Designing a nanobody against a DUF4440 domain-containing protein

The surface this nanobody covers is a stretch of β-strands bordered by a helix and loops, where aromatic and aliphatic side chains lie among charged ones. It belongs to a DUF4440 domain-containing protein from Sphingomonadales. All structures and outcomes here are model predictions, untested by experiment.

Target: MRKRSILAASLATLALAGCMASGPPRIPVERIDRALEGAPGEAQPSKLVATELAFARAAQEDGQWTATRAFAGPGAMIHGPNGAIPALPWLQKQSDPAQAAKWAPREIWMSCDGALAVSSGRFVDPEGLVGTYLTVWQRQGREDYRWVYDSAQPDNPQPPARFRPEAQEGDIVVTALDAVQGNVADCPRGATAPDEKAVAAMTAGRQQATRTSPDGTLAYRWEHRSGANGPERYFTAYWLHEGKWQVAVEEVWAGS

Starting nanobody: QVQLVESGGGSAQPGGSLRLSCAVSGSGSRPAGMGWFRQAPGKQRELVARISSVNRRTNYADSVKGRFTISRDNGWNTVYLQSNSLKPEDSAVYYCNVGTSVDEDDEEFQYWGQGTQVTVSS

Backbone model:
């Protein structure tokens, strides 16, 4: 019951990002770039937004799990209520449902070099439940991002149905682009070693897949632990911002 | 740029309760640590309670353990102090404190509210 729903919601968020009604997205790149103007270094959050939109479109056209598998990177993990599991062995056993989830990103945090990014946003699963997702992406080349970690939590309580996002591909895409906040880590000048104490604090934990971007400007960790009311999922991303390591995003999601 | 606005102070009888709130705005990052300090007349400022986003732990002064509870809203940058079983010695100006650096010892990235008075009648 709750385990099956949460697993579905978790895997639905791997198919998160706006959907397009026809063909590859023709979203004006200049609209995305205006929202993200001033991003330093090699990072271009608009490329990740484009990747999420392509992923969501593939879910609609090719099937939820087919698309999720196609966009997965090496060692990708799905972090559900019962723990983190290797995604690809699990996905190969899944048949595509008749309907894919729909989603749109709200915020992106990206390393200065653009090699590592975290996205967070809203989803609607095929059963009509809405919630929040969080995905880690790794660049596999100049513009080829693959996801390596995904977690999602349905709202509890669920909002009234009239306040849930419309499931129209065009409308979702336009709204997401206008509202997406792209955050790029500082690009440090000169060779400055990371603060050893801060790095240790940022990377401590029992279950971790990837810790730090190659340029040392974005890091993340996740944990799965027992809480007072059952299992809890913890995710924290850190970024170099204003010359110091700071928290970019933190989510604590209780099981059930 | 970081702004801290405390509320919820005031007067209480011994054994009473107050709930302090601190709204945080103007930061480009989530706080790494949030807490409450207090200062009574003629005394040094002392820690009351702290919650860290980095290690996800809470710390309390021994004098308030079991009586005070710190909490915060996920993603909204508000920290609360539920102060129960109040005693006259809890009378002080209470200050909200927020650190934005992962290194909590970095004083440059520590921010303080204006303070809110708590008075417990003797």
């Amino acid at each position: 019951m709750r385990k099956r729903s949460i697993l579905a919601a978790s895997l639905a968020t791997l198919a998160l990002a706006g959907c397009m009604a026809s063909g590859p997205p023709r979203i004006p790149v200049e609209r995305i770039d205006r929202a993200l103007e001033g991003a330093p270094g090699e990072a271009q959050p608009s490329k990740l937004v484009a990747t999420e939109l392509a992923f969501a479109r593939a879910a609609q056209e090719d099937g939820q799990w087919t698309a999720t598998r196609a966009f997965a990177g090496p060692g990708a993990m799905i972090h559900g209520p019962n723990g983190a599991i290797p995604a690809l062995p699990w996905l190969q056993k899944q048949s595509d449902p008749a309907q894919a989830a729909k989603w749109a990103p709200r915020e992106i945090w990206m390393s200065c070099d653009g090699a590592l990014a975290v996205s967070s946003g809203r989803f609607v699963d095929p059963e009509g439940l809405v919630g929040t997702y969080l995905t880690v992406w790794q660049r596999q080349g100049r513009e080829d991002y693959r996801w390596v970690y995904d977690s999602a939590q349905p709202d509890n309580p669920q909002p009234p149905a009239r306040f849930r996002p419309e499931a129209q591909e065009g409308d979702i895409v336009v709204t997401a682009l206008d509202a997406v906040q792209g955050n790029v880590a500082d690009c440090p000048r000169g060779a400055t070693a990371p603060d050893e104490k801060a790095v240790a604090a940022m990377t401590a934990g029992r279950q971790q897949a990837t810790r730090t971007s190659p340029d040392g400007t974005l890091a993340y960790r996740w944990e799965h632990r027992s809480g007072a009311n059952g299992p809890e999922r913890y995710f924290t991303a850190y970024w170099l911002h204003e010359g110091k390591w700071q928290v970019a995003v933190e989510e604590v999601w209780a099981g059930s | 740029q970081v702004q801290l606005v405390e509320s919820g102070g005031g007067s209480a009888q011994p054994g009473g309760s107050l709930r302090l709130s601190c709204a945080v705005s103007g930061s480009g990052s989530r706080p790494a640590g949030m807490g409450w300090f207090r200062q009574a007349p003629g005394k040094q400022r002392e820690l009351v309670a702290r919650i860290s986003s980095v290690n996800r732990r809470t710390n309390y002064a021994d004098s308030v353990k079991g009586r005070f509870t710190i909490s915060r809203d996920n993603g909204w940058n508000t920290v609360y102090l539920q102060s129960n079983s109040l005693k006259p010695e809890d009378s002080a100006v209470y200050y909200c404190n927020v650190g934005t650096s992962v290194d909590e010892d970095d004083e440059e990235f520590q921010y303080w509210g204006q303070g809110t008075q708590v008075t417990v009648s003797s």

Residues are numbered sequentially along each chain, without an antibody numbering scheme. Each variant is made from, and compared with, the best design so far, called the parent.

Problem: What does Arg30Asn/Ser53Ala, in CDR1 and CDR2, do to the starting nanobody?

Solution: Predicted affinity falls sharply, and no reliable pose emerges. Arg30 pairs backbones with target Val247 and lies against Val247 and Val249, while Ser53 only grazes target Glu250. A shorter residue at 30 may cover the valines poorly, but the mutations are not separated.

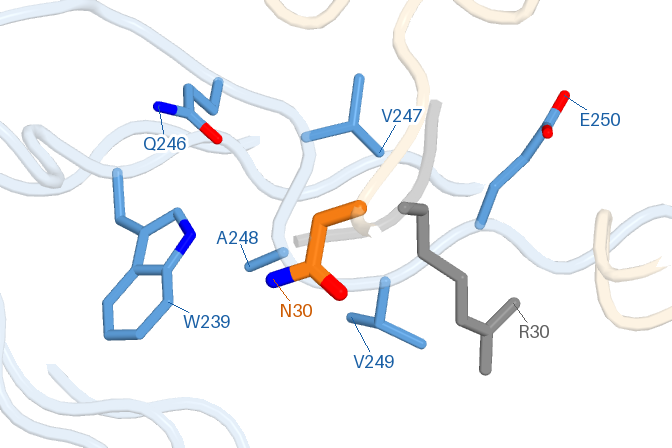
Arg30Asn overlaid on the parent's pose near Val247 and Val249, with the old side chain gray, the new one orange and target residues blue. Dashes in these pictures mark polar contacts in a single prediction; the text counts only contacts that most of the models share.

Problem: How does Ser29Gly/Val102Asn, in CDR1 and CDR3, fare?

Solution: It is a far poorer predicted binder, with no dependable placement. Ser29 hydrogen-bonds to target Trp239 and Gln246. Val102 nestles among target Ala198, Tyr238, Trp245 and Gln246, pairing backbones with Trp245. Losing a hydroxyl or putting an amide into this largely nonpolar patch could each be costly.

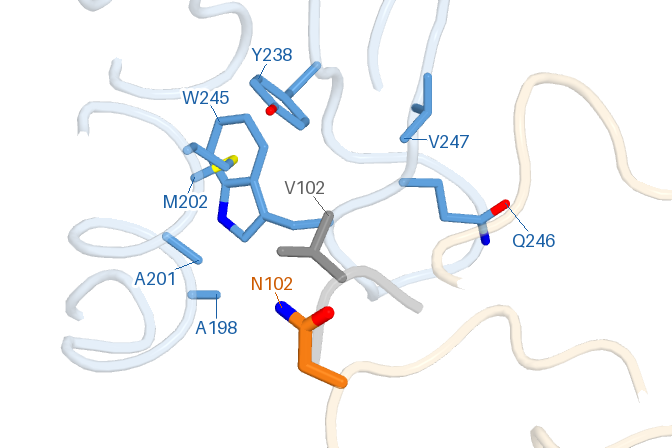
Val102Asn overlaid on the parent's pose, with target Ala198, Tyr238 and Trp245.

Problem: What follows from Ser29Pro/Arg57Lys, in CDR1 and CDR2?

Solution: Predicted affinity drops steeply, and the pose becomes uncertain. Arg57 has no lasting target contact, so suspicion, though not proof, falls on proline, which lacks serine's hydroxyl and constrains the backbone.

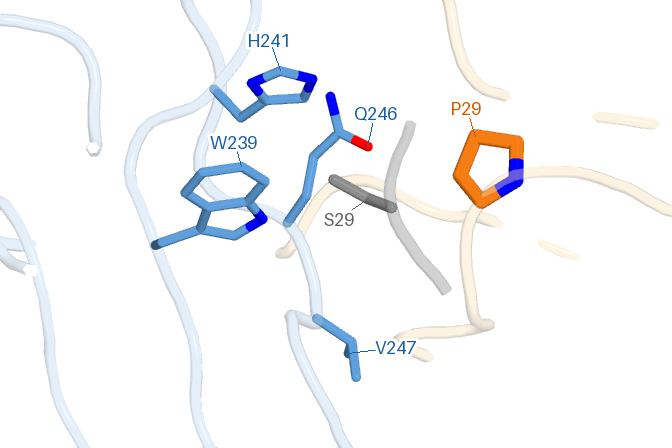
Ser29Pro beside target Trp239 and Gln246.

Problem: What is the effect of Thr100Ser in CDR3?

Solution: The variant is a much poorer predicted binder and has no trustworthy pose. Thr100 only brushes target Trp245, Gln246 and Val247, so contacts do not explain the loss. Its branched side chain may help shape the loop.

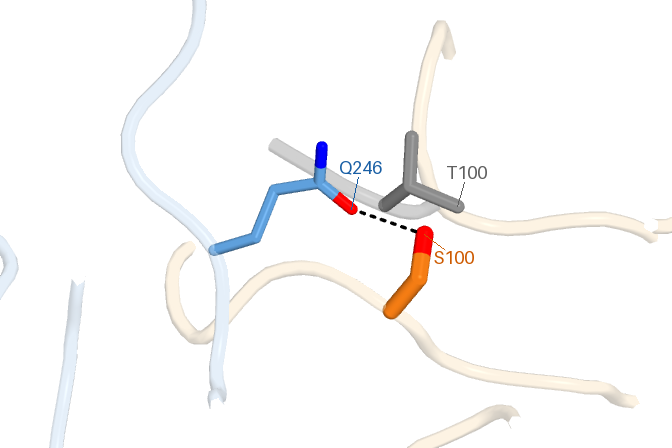
Thr100Ser near target Gln246.

Problem: How does Ala32Leu/Asp103Glu, in CDR1 and CDR3, compare with the parent?

Solution: Predicted affinity falls a long way, leaving no credible pose. Ala32 just reaches target Val247, and leucine might crowd it. Asp103 forms a salt bridge with target Lys197 but sits near the like-charged Asp195, and glutamate keeps that charge. Either mutation could be responsible.

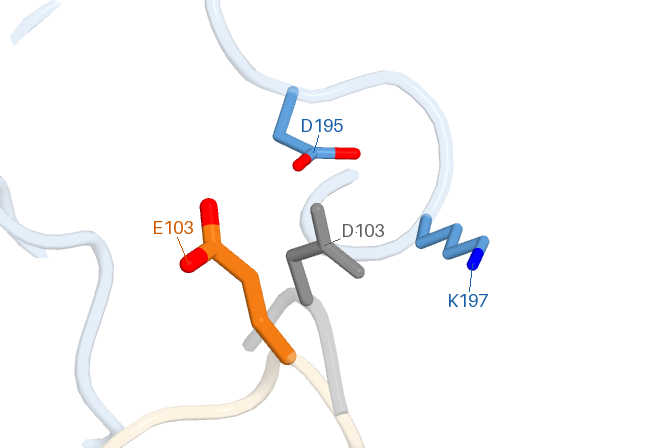
Asp103Glu with target Asp195 and Lys197.

Problem: What happens with Arg56Tyr/Phe109Glu, in CDR2 and CDR3?

Solution: The result is a far poorer predicted binder that cannot be placed reliably. Arg56 rests on target Tyr234 and forms a salt bridge with Glu250, while Phe109 lies against target Glu242 and Lys244. The pair removes a positive charge near one glutamate and adds a negative charge near another, and both may hurt.

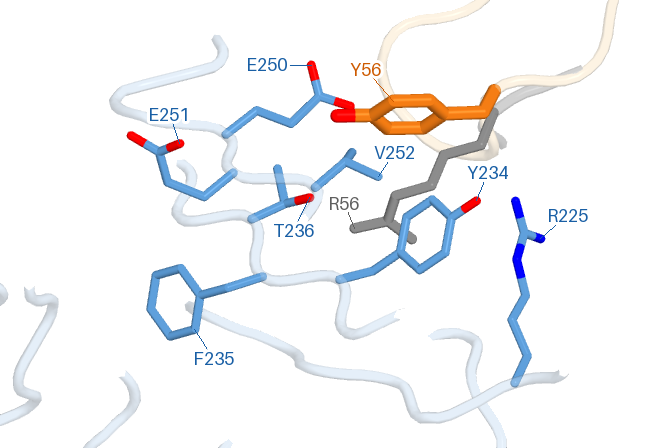
Arg56Tyr overlaid on the parent's pose, near target Tyr234 and Glu250.

Problem: What does Ser53Ile/Asn55Asp do in CDR2?

Solution: Predicted affinity rises, and this variant becomes the parent. Ile53 packs against target Glu250, which serine hardly reached, while Asp55 gives up asparagine's glancing contact with target Arg221. Nonpolar bulk against the glutamate's carbon chain is a plausible gain, but neither mutation is tested alone.

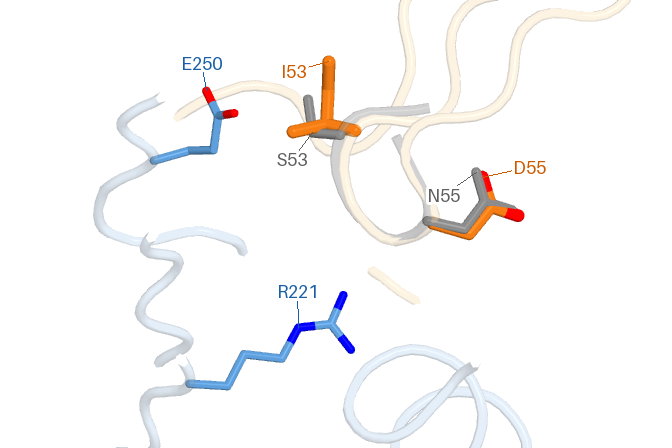
Ser53Ile/Asn55Asp with target Arg221 and Glu250.

Problem: On this new parent, what comes of Arg56Leu in CDR2?

Solution: Predicted affinity falls heavily, with no convincing pose. In this parent, Arg56 lies on target Tyr234 and hydrogen-bonds to Thr236. Leucine offers nonpolar surface but lacks arginine's reach, charge and hydrogen-bonding groups.

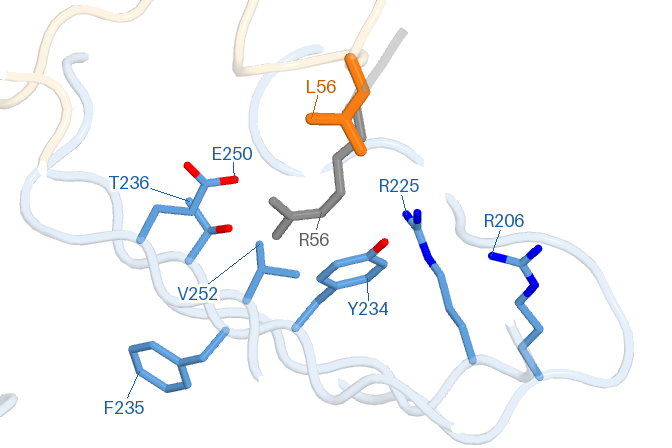
Arg56Leu near target Tyr234, Thr236 and Glu250.

Problem: And what of Arg56Tyr by itself?

Solution: It is a much poorer predicted binder. Tyr56 keeps the contacts with target Tyr234 and Thr236, adds packing on Glu250 and Val252, and hydrogen-bonds to Glu250. Elsewhere, however, binder Val54 leaves target Ala201 and binder Asp105 loses its salt bridge to Lys197. The results with leucine and tyrosine suggest that arginine's long, flexible, charged side chain suits the overall fit better.

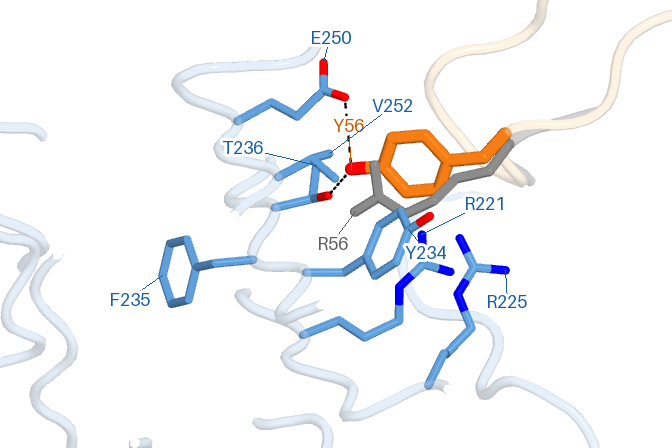
Arg56Tyr among target Tyr234, Thr236, Glu250 and Val252.

Problem: How does the nanobody respond to Gly28Arg in CDR1?

Solution: It becomes a better predicted binder, and Arg28 is carried forward. Glycine only skims target Trp239 and His241. Arginine lies against Trp239 and hydrogen-bonds to target Asn183 and the backbone of Gly182, so its length probably recruits surface that glycine cannot reach.

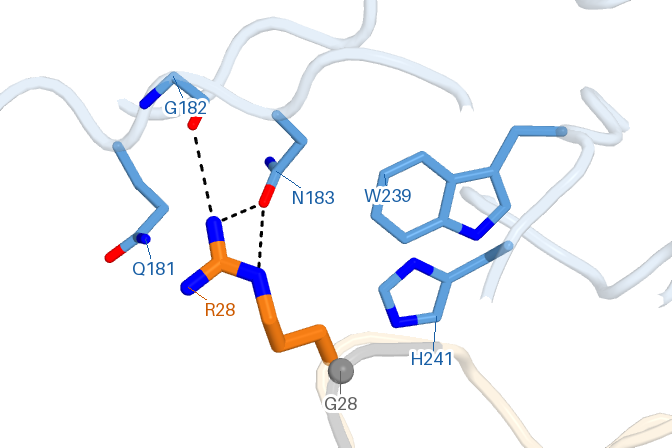
Gly28Arg with target Gly182, Asn183 and Trp239.

Problem: With Arg28 in place, what does Ser29Met do?

Solution: Predicted affinity falls sharply. Met29 holds no stable target contact, so the hydrogen bonds to Trp239 and Gln246 are gone. Binder Arg28 loses Gly182 and Trp239, and binder Arg30 trades its backbone pairing with Val247 for a hydrogen bond to the backbone of Ala248. The larger side chain seems to dislodge CDR1.

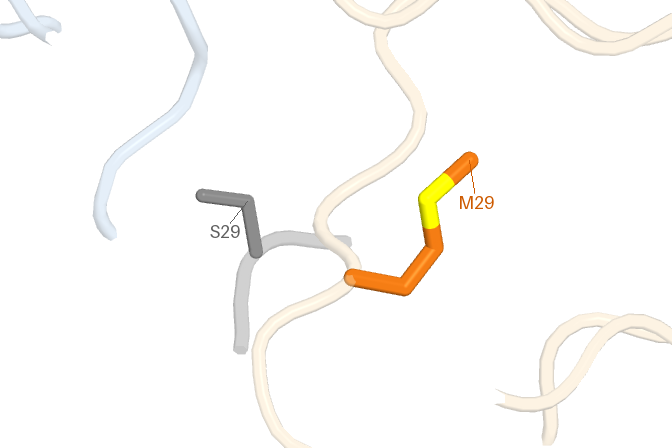
Ser29Met, with the parent overlaid on the new pose and no target residue near enough to draw.

Problem: How does Ser29Lys fare at the same position?

Solution: This is a far poorer predicted binder, and its placement is unresolved. Lysine can donate hydrogen bonds, but it is probably too long to make serine's close ones with target Trp239 and Gln246.

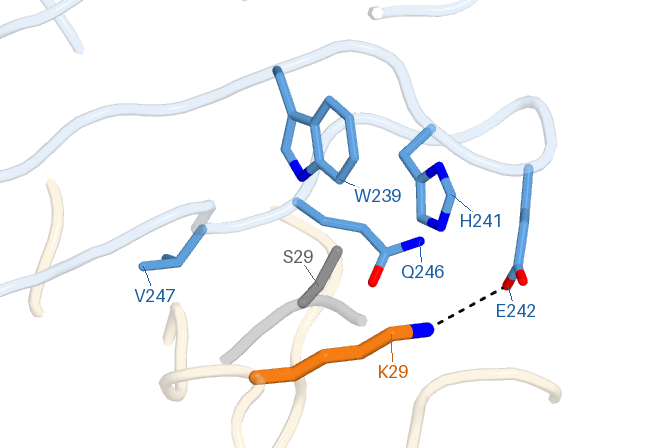
Ser29Lys near target Trp239, His241 and Gln246.

Problem: What is the effect of Asp106Leu in CDR3?

Solution: Predicted affinity falls, though less severely. Asp106 packs against target Lys244 and forms a salt bridge with it, whereas leucine keeps no regular contact. Binder Phe109 also comes away from Glu242 and Lys244, suggesting that the charge pair holds this part of the loop down.

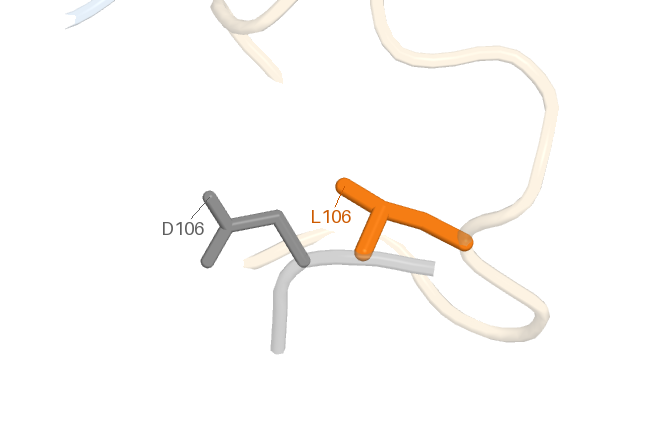
Asp106Leu, with the parent overlaid on the new pose and no target residue within drawing range.

Problem: What does Ser29Asp bring to CDR1?

Solution: The variant is a much poorer predicted binder. Asp29 keeps hydrogen bonds to target Trp239 and Gln246 and adds one to His241, while binder Thr100 and Phe109 gain contacts with Gln246. But the new charge lies near target Glu242, binder Arg28 loses Gly182 and Trp239, and binder Val54 loses Ala201. Repulsion and a shifted fit may outweigh the additions.

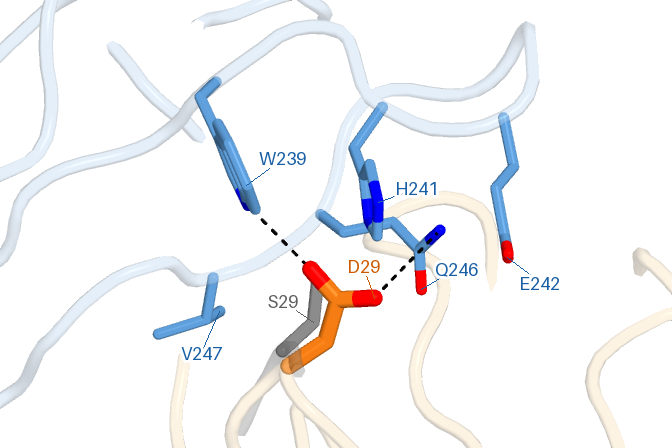
Ser29Asp with target Trp239, His241, Glu242 and Gln246.

Problem: What results from Ser29Leu/Asp105Tyr, in CDR1 and CDR3?

Solution: Predicted affinity drops greatly, and no pose is dependable. Leucine cannot replace serine's side-chain hydrogen bonding, and tyrosine cannot form Asp105's salt bridge with target Lys197. Since other changes at 29 are so costly alone, this says little about position 105.

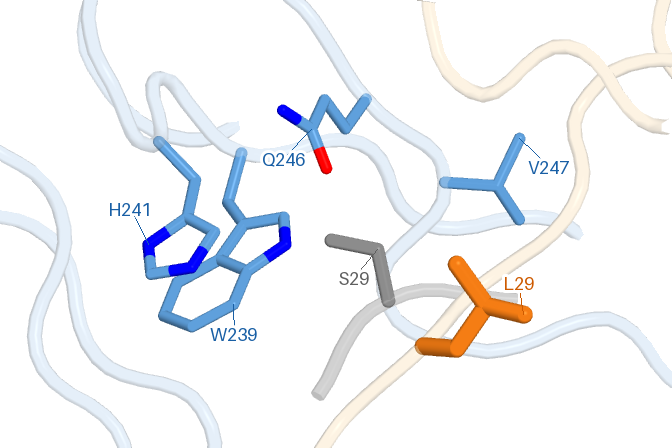
Ser29Leu overlaid on the parent's pose, beside target Trp239 and Gln246.

Problem: What does Asp103Asn do in CDR3?

Solution: Predicted affinity rises, and the mutation is kept. Asp103 lies against target Lys197 but close to the negative Asp195. Asparagine, similar in size but neutral, stays on Lys197 and both packs against and hydrogen-bonds to Asp195. Binder Asp105 adds packing on Lys197, although binder Asp106 now approaches Asp195. Turning a repulsion into a hydrogen bond probably explains the gain.

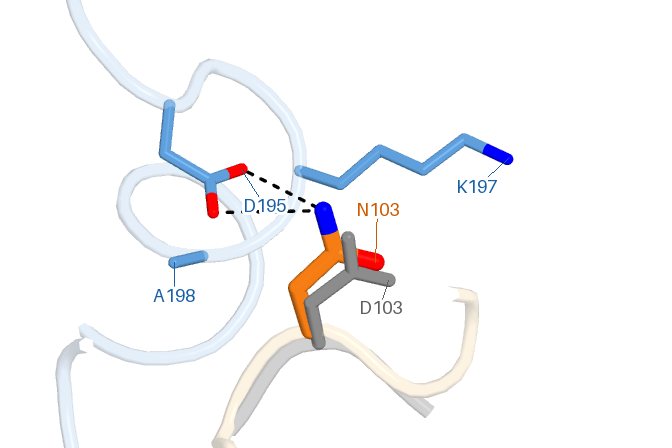
Asp103Asn with target Asp195, Lys197 and Ala198.

The best design carries Gly28Arg/Ser53Ile/Asn55Asp/Asp103Asn. It is a far better predicted binder than the starting nanobody, and its interface is modelled with confidence.

Final nanobody: QVQLVESGGGSAQPGGSLRLSCAVSGSRSRPAGMGWFRQAPGKQRELVARISIVDRRTNYADSVKGRFTISRDNGWNTVYLQSNSLKPEDSAVYYCNVGTSVNEDDEEFQYWGQGTQVTVSS

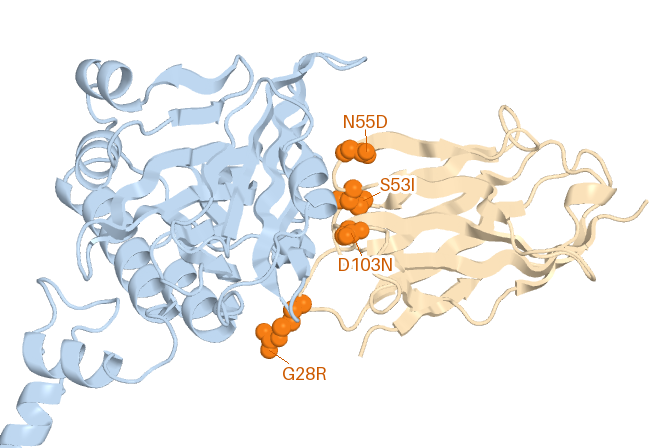
The final complex, with the target pale blue, the nanobody pale orange and the mutated side chains as orange spheres.

In CDR1, the predictions favor a long hydrogen-bonding arginine at 28, reaching target Trp239 and Asn183, and a small, neutral serine at 29 for Trp239 and Gln246. Every replacement tried at 29 comes with a large predicted loss. Arg30 pairs backbones with target Val247.

In CDR2, they favor nonpolar Ile53 against target Glu250, tested only together with Asp55, and arginine at 56 by Tyr234, Thr236 and Glu250. Binder Val54 covers Ala201 and Tyr238, and framework Arg72 supplies another salt bridge to Glu250.

In CDR3, they favor threonine at 100, a neutral amide at 103 facing target Asp195, and an acid at 106 for Lys244. The model also keeps nonpolar Val102 against Tyr238 and Trp245, Asp105 paired with Lys197, and Phe109 on Glu242 and Lys244, though these three are changed only in double mutants.

The predictions argue against bulk or charge at 29, negative charge at 103, and leucine or tyrosine at 56. They also warn against choosing a side chain for its local contacts alone, since those can come at the expense of the rest of the interface.